Changing a minibinder against a gp53-like protein

The target is a gp53-like domain-containing protein from Enterobacteriaceae, possibly a single domain of it: MSSFASTLNMPGVARFPGGFKLMWVLGNTNSSGAADVVFPTSFDVFGLGAVVIERNPYAWGAGISNTWAIQLSTLTKTGVQAICRADNGSQISAVENAGCIVFVWGK

The starting design is a 75-residue minibinder with three helices: MSIEELKEAAEAVLEFIESQIEELEEAEEKGDPKALEALADEFSGSDDESGNILKALKKLKRQVQARIKLWEEEQ

Predicted starting complex, target first:
Amino acid sequence: MSSFASTLNMPGVARFPGGFKLMWVLGNTNSSGAADVVFPTSFDVFGLGAVVIERNPYAWGAGISNTWAIQLSTLTKTGVQAICRADNGSQISAVENAGCIVFVWGK
Amino acid sequence: MSIEELKEAAEAVLEFIESQIEELEEAEEKGDPKALEALADEFSGSDDESGNILKALKKLKRQVQARIKLWEEEQ
Repeated sequence: MSSFASTLNMPGVARFPGGFKLMWVLGNTNSSGAADVVFPTSFDVFGLGAVVIERNPYAWGAGISNTWAIQLSTLTKTGVQAICRADNGSQISAVENAGCIVFVWGK
Repeated sequence: MSIEELKEAAEAVLEFIESQIEELEEAEEKGDPKALEALADEFSGSDDESGNILKALKKLKRQVQARIKLWEEEQ
């Protein structure tokens, strides 16, 4: 089984006994701040969970941070939606073209 | 596939995630800049989800552990 940290290709798939998979995939948000992430391969049965992180925290403006959330209700065999909002200390707004990495597992 | 087989298979996923966390923590300790690009945390504390693969893997670990516990309770 390949090491994620030493052999990471993006996107990627690790396969496990019982048909389990762990996948990692890049996404970018649309004008609504939603990244509709498509997995490199399909789960056979279901997705079980996902997490999301920011890909480019160095590109944030001063005093601004992006926050990310997985919309678990959108998790299917083939994809999931991640949502990004910018917080400048006063307002929270949608972020277009924000980059993320999604990790997803299931079988 | 039995609950026991599902649990055992999910433990393989958990072991993989744990090995990646250990590798990244070692790289962070040694200051390896390539391994640390995804670990950078300019604006967030250690519990923030932004820009940190190590934090993401720890959250994923908890999800897998929670699923395994759920399956244990169904036995």

The site is a largely hydrophobic face of the target's strands, including Phe16, Phe20, Leu22, Trp24, Val51, Ile53, Phe103 and Trp105. Glu54, Arg55 and Lys107 supply charges. All structures and binding outcomes here come from computation, and none is measured. Every change is in the binder, and the residues it is said to contact are the target's.

1. Binder Gln63, in helix 3, rests on target Gly49 and hydrogen-bonds to the backbone of Ala50. Would Q63L alter predicted binding relative to the starting design? Result: No, it makes essentially no difference, and the starting design stays. Leu63 packs on Ala50 without the hydrogen bond. Binder Ala10 and Val13 reach target Trp105 while binder Leu60 leaves it, so gains and losses may cancel.

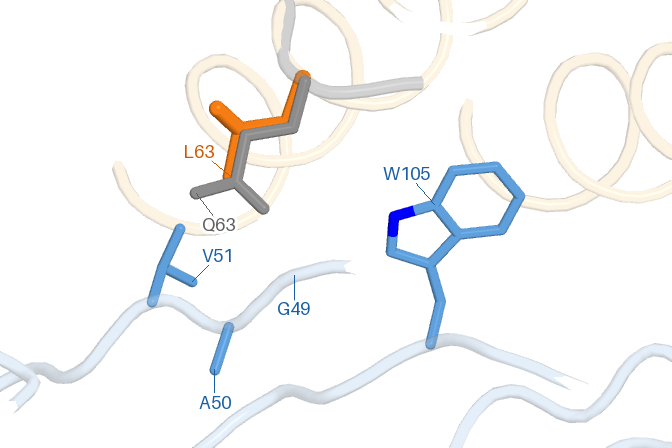
Q63L beside target Gly49, Ala50, Val51 and Trp105, with the old side chain gray, the new one orange and target residues blue. Only one of the repeated predictions is pictured each time, with dashes for its possible hydrogen bonds; the text counts only contacts that most of the models share.

2. Binder Ala12 in helix 1 contacts target Pro17, Lys59 in helix 3 lies on Val51, and Gln63 bonds to Ala50. Is the A12Y, K59V, Q63V mutant predicted to be a stronger or a weaker binder than the best design so far? Result: A weaker one, so it is dropped. Tyr12 and Val59 keep their partners, but Val63 only grazes the target. The binder shifts, and its Leu60 trades target Trp105 for Phe103. Valine may be too short at 63, though all three changes could contribute.

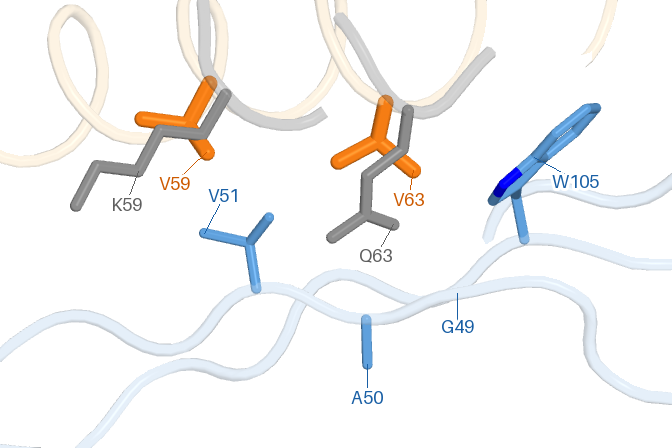
Q63V and K59V near target Gly49, Ala50, Val51 and Trp105.

3. Binder Ala9 in helix 1 sits against target Pro17 and Phe20. In helix 3, Glu49 brushes Glu54, and Leu60 nestles among Leu22, Val51 and Trp105. Are A9S, E49Q and L60Y together expected to raise or reduce affinity? Result: They are expected to reduce it sharply and are not kept. No reliable complex emerges. A bulky, hydroxyl-bearing ring may fit poorly in the leucine's hydrophobic niche.

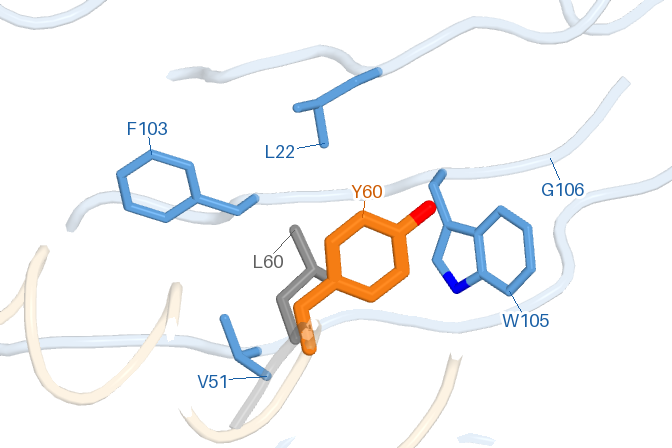
L60Y laid onto the earlier pose, among target Leu22, Val51, Phe103 and Trp105.

4. In helix 2, binder Ala40 has no lasting contact and Glu42 skims target Pro57 and Tyr58. Binder Leu60 occupies its niche. Does the A40Y, E42Y, L60E mutant outperform the best design so far in predicted binding? Result: No, it falls far short and is discarded. Its placement is uncertain. Burying a negative charge at 60 is a plausible cause, although the tyrosines are not tested separately.

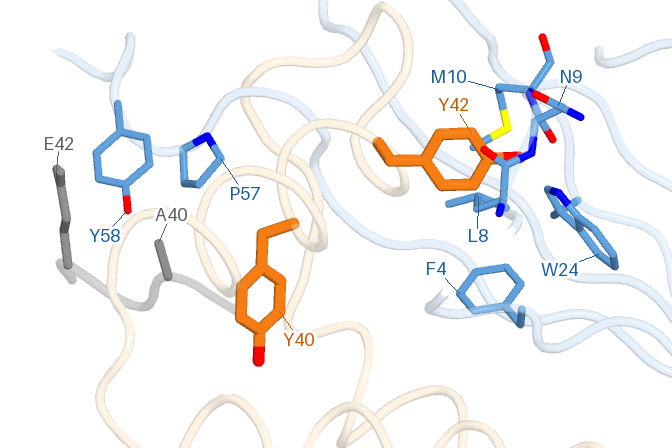
E42Y and A40Y laid onto the earlier pose, with target Phe4, Leu8, Trp24, Pro57 and Tyr58.

5. Binder Phe16, in helix 1, packs against target Ala14, Phe16 and Leu22. Is the F16I mutant predicted to bind worse than the best design so far? Result: Yes, far worse, so phenylalanine stays. This change alone leaves the model without a dependable pose. Isoleucine is also hydrophobic, which suggests that the patch needs the reach and flat face of a ring.

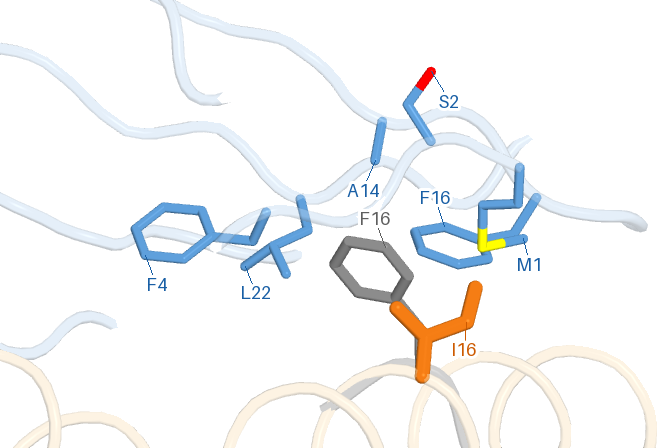
F16I laid onto the earlier pose, near target Ala14, Phe16 and Leu22.

6. Binder Ala9 meets target Pro17 and Phe20. In helix 3, binder Ile53 meets target Ile53 and Phe103, and Leu60 meets Leu22, Val51 and Trp105. Should A9M, I53M, L60M be considered a predicted gain in binding? Result: No, it is a large loss, and none is retained. The binder finds no settled position. Methionine preserves hydrophobicity, so size and shape probably matter at one or more of these sites.

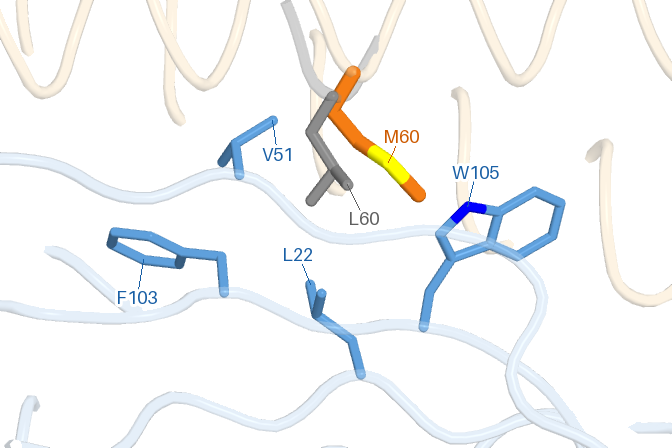
L60M laid onto the earlier pose, among target Leu22, Val51, Phe103 and Trp105.

7. In helix 1, binder Ala10 touches target Phe20 and Gln20 touches Phe4. Binder Ile53 lies on target Ile53 and Phe103. Would A10F, Q20M and I53M change how the binder is predicted to hold the target? Result: Yes, it binds much more weakly, and the mutant is set aside. No trustworthy pose remains. A phenyl ring may crowd the space that alanine fills, but I53M, shared with the previous mutant, is also a suspect.

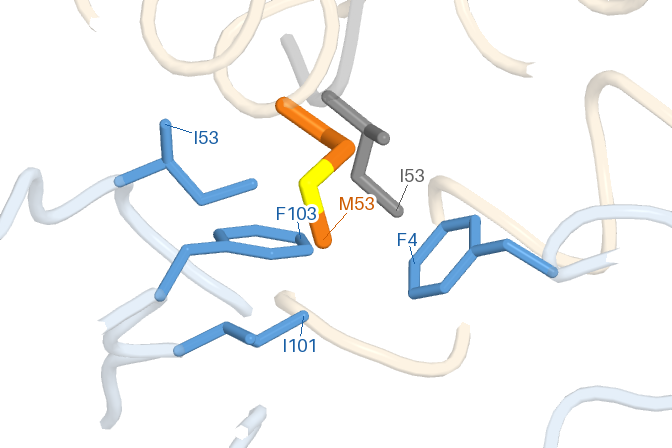
I53M laid onto the earlier pose, near target Phe4, Ile53, Ile101 and Phe103.

8. In helix 2, binder Glu37 makes no steady contact and Phe43 packs on target Trp60. Binder Trp71, late in helix 3, packs on Phe20. Is E37F, F43M, W71I modelled as a stronger or a weaker binder than the best design so far? Result: A weaker one, and it is not adopted. The pose moves, Met43 lies against target Arg55, and neither Phe37 nor Ile71 holds a contact. Giving up two aromatic side chains at the interface may account for the decline.

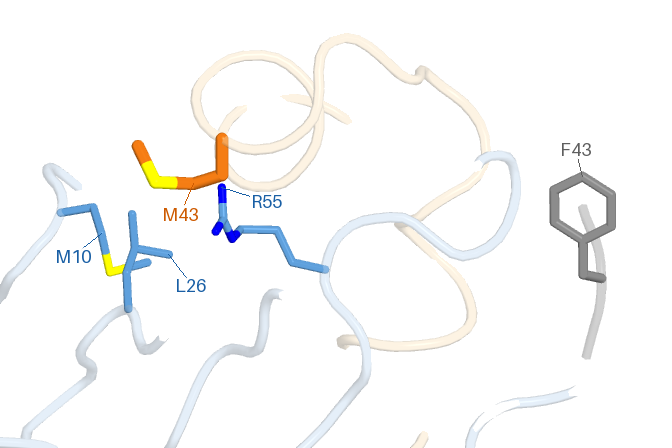
F43M with the old binder laid onto the new pose, near target Met10, Leu26 and Arg55.

9. Along helix 1, binder Ala10 contacts target Phe20, Val13 contacts Phe16 and Phe20, and Ile17 just reaches Leu22. Are A10Q, V13G and I17L expected to enhance or reduce affinity? Result: They are expected to reduce it greatly and are rejected. The complex cannot be placed reliably. Glycine would strip away the valine's packing against two rings and could loosen the helix, though its share of the loss is unknown.

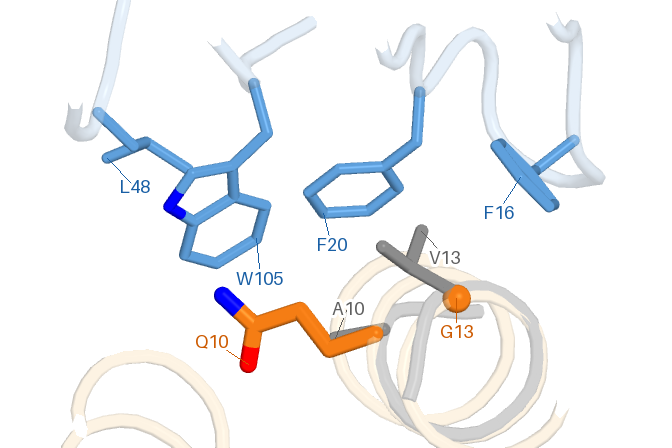
V13G and A10Q laid onto the earlier pose, near target Phe16, Phe20, Leu48 and Trp105.

10. Binder Leu6, early in helix 1, packs on target Phe20 and Lys107. Does L6D outperform the best design so far in predicted binding? Result: Yes, and it becomes the new best. Asp6 still touches Phe20 and adds a salt bridge with Lys107. Binder Ala10, Ala12 and Gln63 each lose a packing contact, so the charge pairing probably drives the gain.

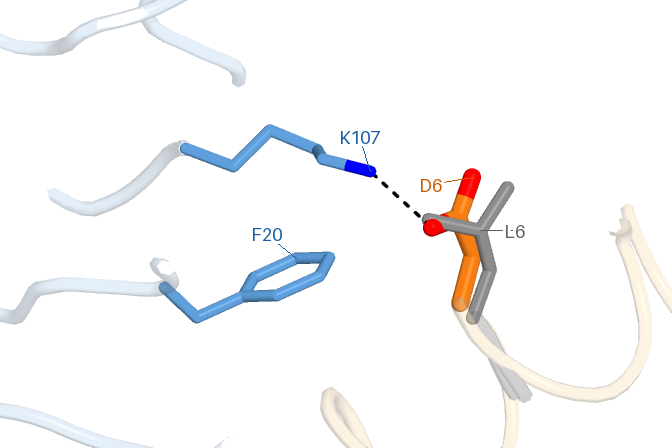
L6D beside target Phe20 and Lys107.

11. Binder Asn52, in helix 3, lightly touches target Ile53 and Glu54. Is N52K predicted to bind worse than the best design so far? Result: No, the two are comparable, and the change is not kept here. Lys52 touches the same residues just as lightly, while binder Gln63 regains target Gly49. A positive charge near Glu54 seems to add little when no salt bridge forms.

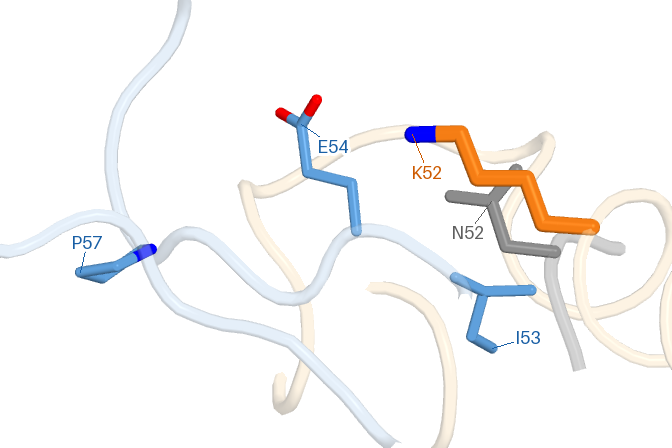
N52K near target Ile53, Glu54 and Pro57.

12. Binder Ala12 now grazes target Phe16 and Pro17, Asn52 grazes Ile53 and Glu54, and Leu60 packs on Leu22, Val51 and Trp105. Does A12N, N52S, L60A count as a predicted gain in binding? Result: No, it loses heavily and is dropped. No convincing pose is found. Since the other two positions hardly engage the target, a cavity left by shrinking Leu60 is the likeliest explanation.

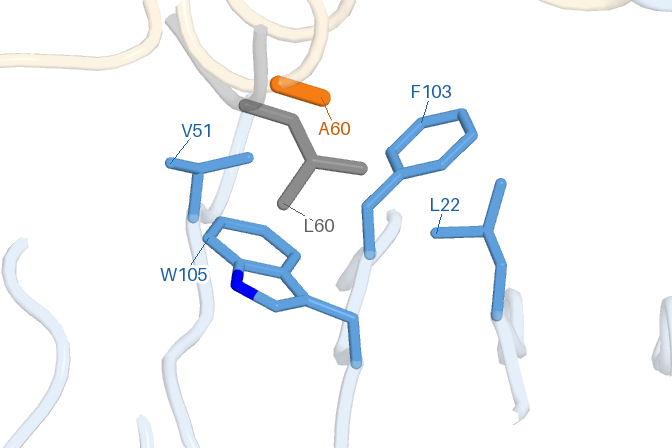
L60A among target Leu22, Val51, Phe103 and Trp105.

13. Binder Met1, ahead of helix 1, lies on target Lys107, and Val13 lies on Phe16 and Phe20. Binder Phe43 has no steady partner at this stage. Would M1Y, V13E and F43L make any difference to predicted binding? Result: Yes, they weaken it greatly and are left behind. The binder's position is unresolved. Glutamate at 13 would press a charge against two aromatic rings, which may be the main cost.

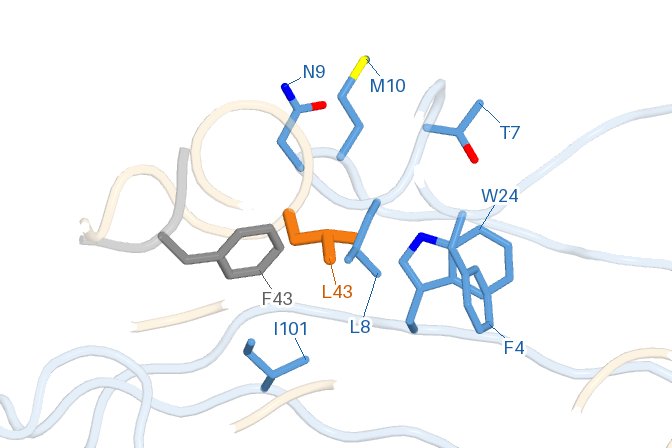
F43L laid onto the earlier pose, near target Phe4, Leu8, Met10, Trp24 and Ile101.

14. Binder Asp6 pairs with target Lys107 and touches Phe20, binder Phe16 covers target Ala14, Phe16 and Leu22, and Glu42 has no stable contact. Is D6T, F16I, E42K predicted to be stronger or weaker than the best design so far? Result: Much weaker, so it is not carried forward. There is no credible pose. F16I does comparable damage alone, and threonine cannot make the salt bridge, so little can be learned about E42K.

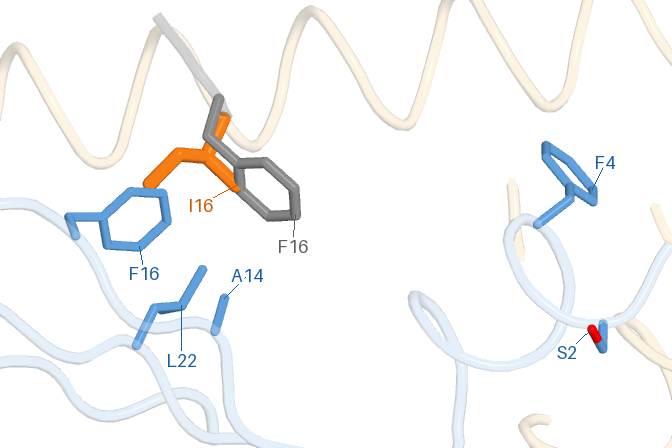
F16I near target Phe4, Ala14, Phe16 and Leu22.

15. Binder Ala9 packs on target Phe20. In helix 3, Asn52 skims Ile53 and Glu54, and Leu57 packs on Phe4 and Phe103. Are A9G, N52K and L57F expected to enhance or reduce affinity? Result: They are expected to enhance it, and all three enter the best design so far. Phe57 rests on target Phe103, Lys52 packs on Ile53, and Gly9 makes only light contact. Binder Ala10 gains target Phe20 and Ala12 gains Phe16 and Pro17, while binder Asp6 leaves Phe20 and binder Phe16 leaves Ala14. With N52K neutral alone, ring-on-ring packing at 57 or a resettled helix 1 may explain the gain.

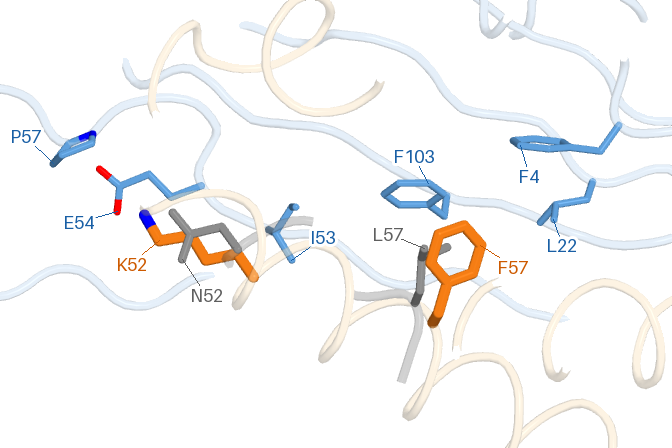
L57F and N52K near target Phe4, Ile53, Glu54 and Phe103.

16. Binder Phe16 now packs on target Phe4, Phe16 and Leu22. Ala38 in helix 2 lacks a steady contact, and Trp71 lies on Phe20. Does F16Y, A38I, W71Y outperform the best design so far in predicted binding? Result: Yes, and all three changes are kept. Tyr16 still packs on target Phe16 and Leu22, adds Met1, Ser3 and Ala14, and hydrogen-bonds to the backbone of Ser2 and Phe4. Ile38 reaches target Leu8, while Tyr71 only brushes Phe20 and Leu48. Keeping the ring at 16 while adding a hydroxyl plausibly helps, though the credit cannot be divided.

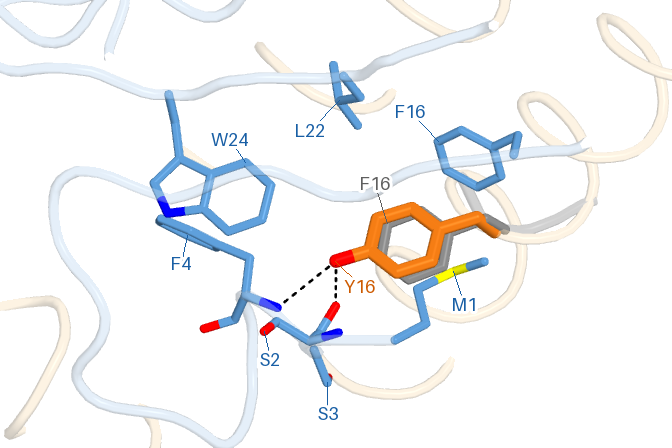
F16Y with target Met1, Ser2, Ser3, Phe4, Phe16 and Leu22.

17. Binder Met1 now holds no contact, and Gly9 skims target Phe16, Pro17 and Phe20. Binder Tyr16 packs on Phe16 and Leu22 and bonds to the target's N-terminal backbone. Is M1R, G9P, Y16H predicted to bind worse than the best design so far? Result: Yes, far worse, and it is discarded. No pose is well supported. Proline could disrupt helix 1, and histidine's smaller, more polar ring may cover the hydrophobic patch poorly.

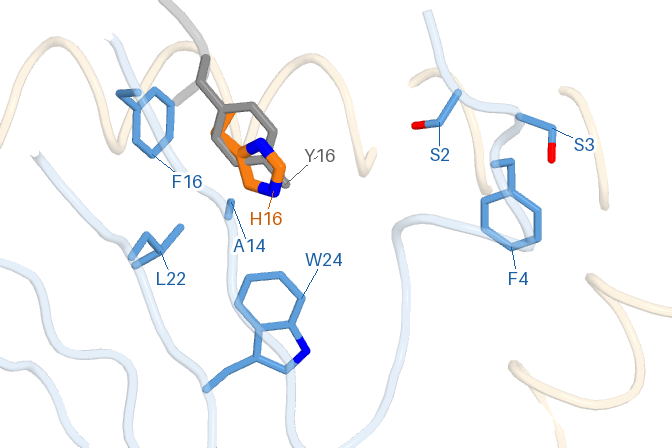
Y16H near target Ser2, Phe4, Ala14, Phe16 and Leu22.

18. Binder Glu23, in helix 1, hydrogen-bonds to target Ser3 and touches Ala5. Leu60 packs on Leu22, Val51 and Phe103, while Gln63 touches Gly49 and hydrogen-bonds to Trp105 and the Ala50 backbone. Should E23V, L60A, Q63P be considered a predicted gain in binding? Result: No, it is a large loss, and the best design so far stands. The binder shifts, leaving Val23 without a partner, Ala60 on Phe103 alone and Pro63 on Val51. New helix 1 contacts with target Trp105 and Leu22 apparently cannot offset the lost hydrogen bonds, the thinner packing and a proline within helix 3.

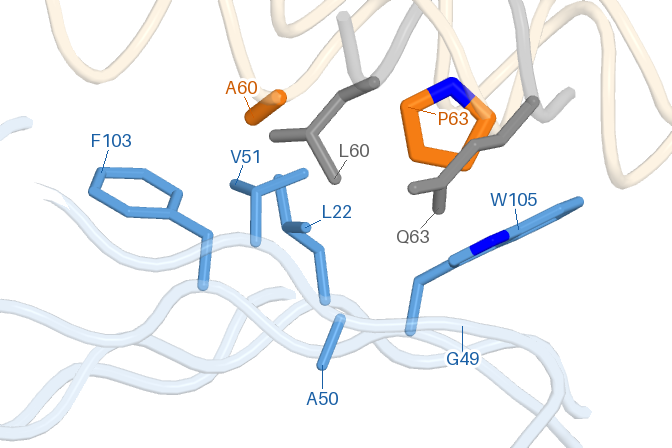
L60A and Q63P near target Leu22, Ala50, Val51, Phe103 and Trp105.

19. Binder Glu42 grazes target Leu26 and Arg55, and Ser44, in the loop after helix 2, grazes Asn56, Pro57 and Tyr58. Asp48 in helix 3 has no steady contact. Would E42K, S44G and D48A alter predicted binding? Result: Yes, they strengthen it, and all three are adopted. The backbone of Lys42 hydrogen-bonds to target Trp24, and that of Gly44 to Arg55. Ala48 stays clear of the target, and binder Leu60 loses Leu22. Glycine may let the loop settle closer, but the three changes are not separated.

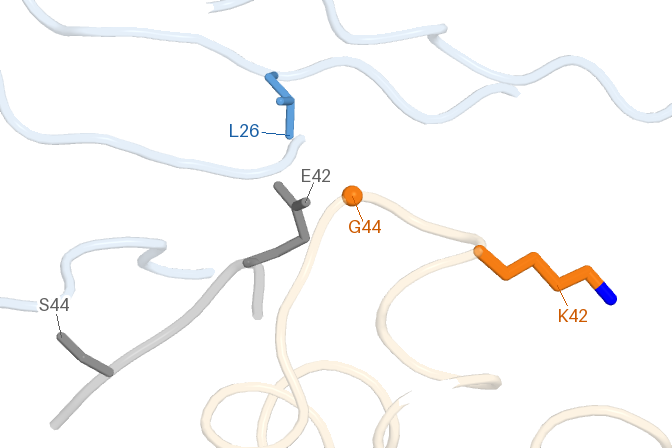
S44G and E42K with the old binder laid onto the new pose, near target Leu26.

The best design overall carries L6D, A9G, F16Y, A38I, E42K, S44G, D48A, N52K, L57F and W71Y. It has a confidently modelled interface and is predicted to bind far better than the start: MSIEEDKEGAEAVLEYIESQIEELEEAEEKGDPKALEILADKFGGSDAESGKILKAFKKLKRQVQARIKLYEEEQ

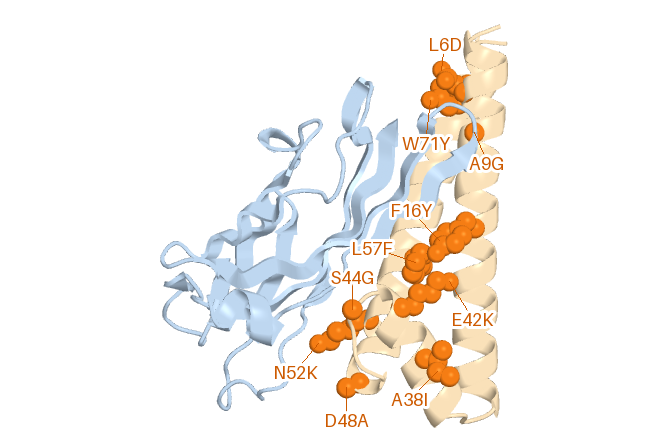
The whole final complex, with the target pale blue, the binder pale orange and side chains that differ from the start as orange spheres.

What does this target want from a binder? The predictions favor hydrophobic packing from helices 1 and 3. In helix 1, binder Ala10, Ala12 and Val13 cover target Phe16, Pro17 and Phe20. Binder position 16 appears to need a phenylalanine or tyrosine ring against target Phe16 and Leu22, although the tyrosine's bonds to the target's N-terminus are not among the final contacts. Binder Phe43, Ile53, Ala56, Phe57 and Leu60 gather around target Phe103. Binder Lys59 and Leu60 cover target Val51, and binder Val64 and Arg67 lie on target Trp105.

Around that core, the predictions favor aspartate at binder position 6, paired with target Lys107. The final model also has binder Lys52 paired with target Glu54, and backbone bonds from binder positions 42 and 44 to target Trp24 and Arg55. Binder Gln63 bonds to target Ala50 and Trp105, though leucine serves about as well in the starting design.

The predictions disfavor isoleucine at binder position 16 most directly. Every mutant that replaces binder Leu60, Val13, Ala10 or Ile53, or puts proline in a helix, also fares far worse, though always with other changes present. The modelled interface is best served by keeping those side chains snug and uncharged, with charges placed where the target offers a partner.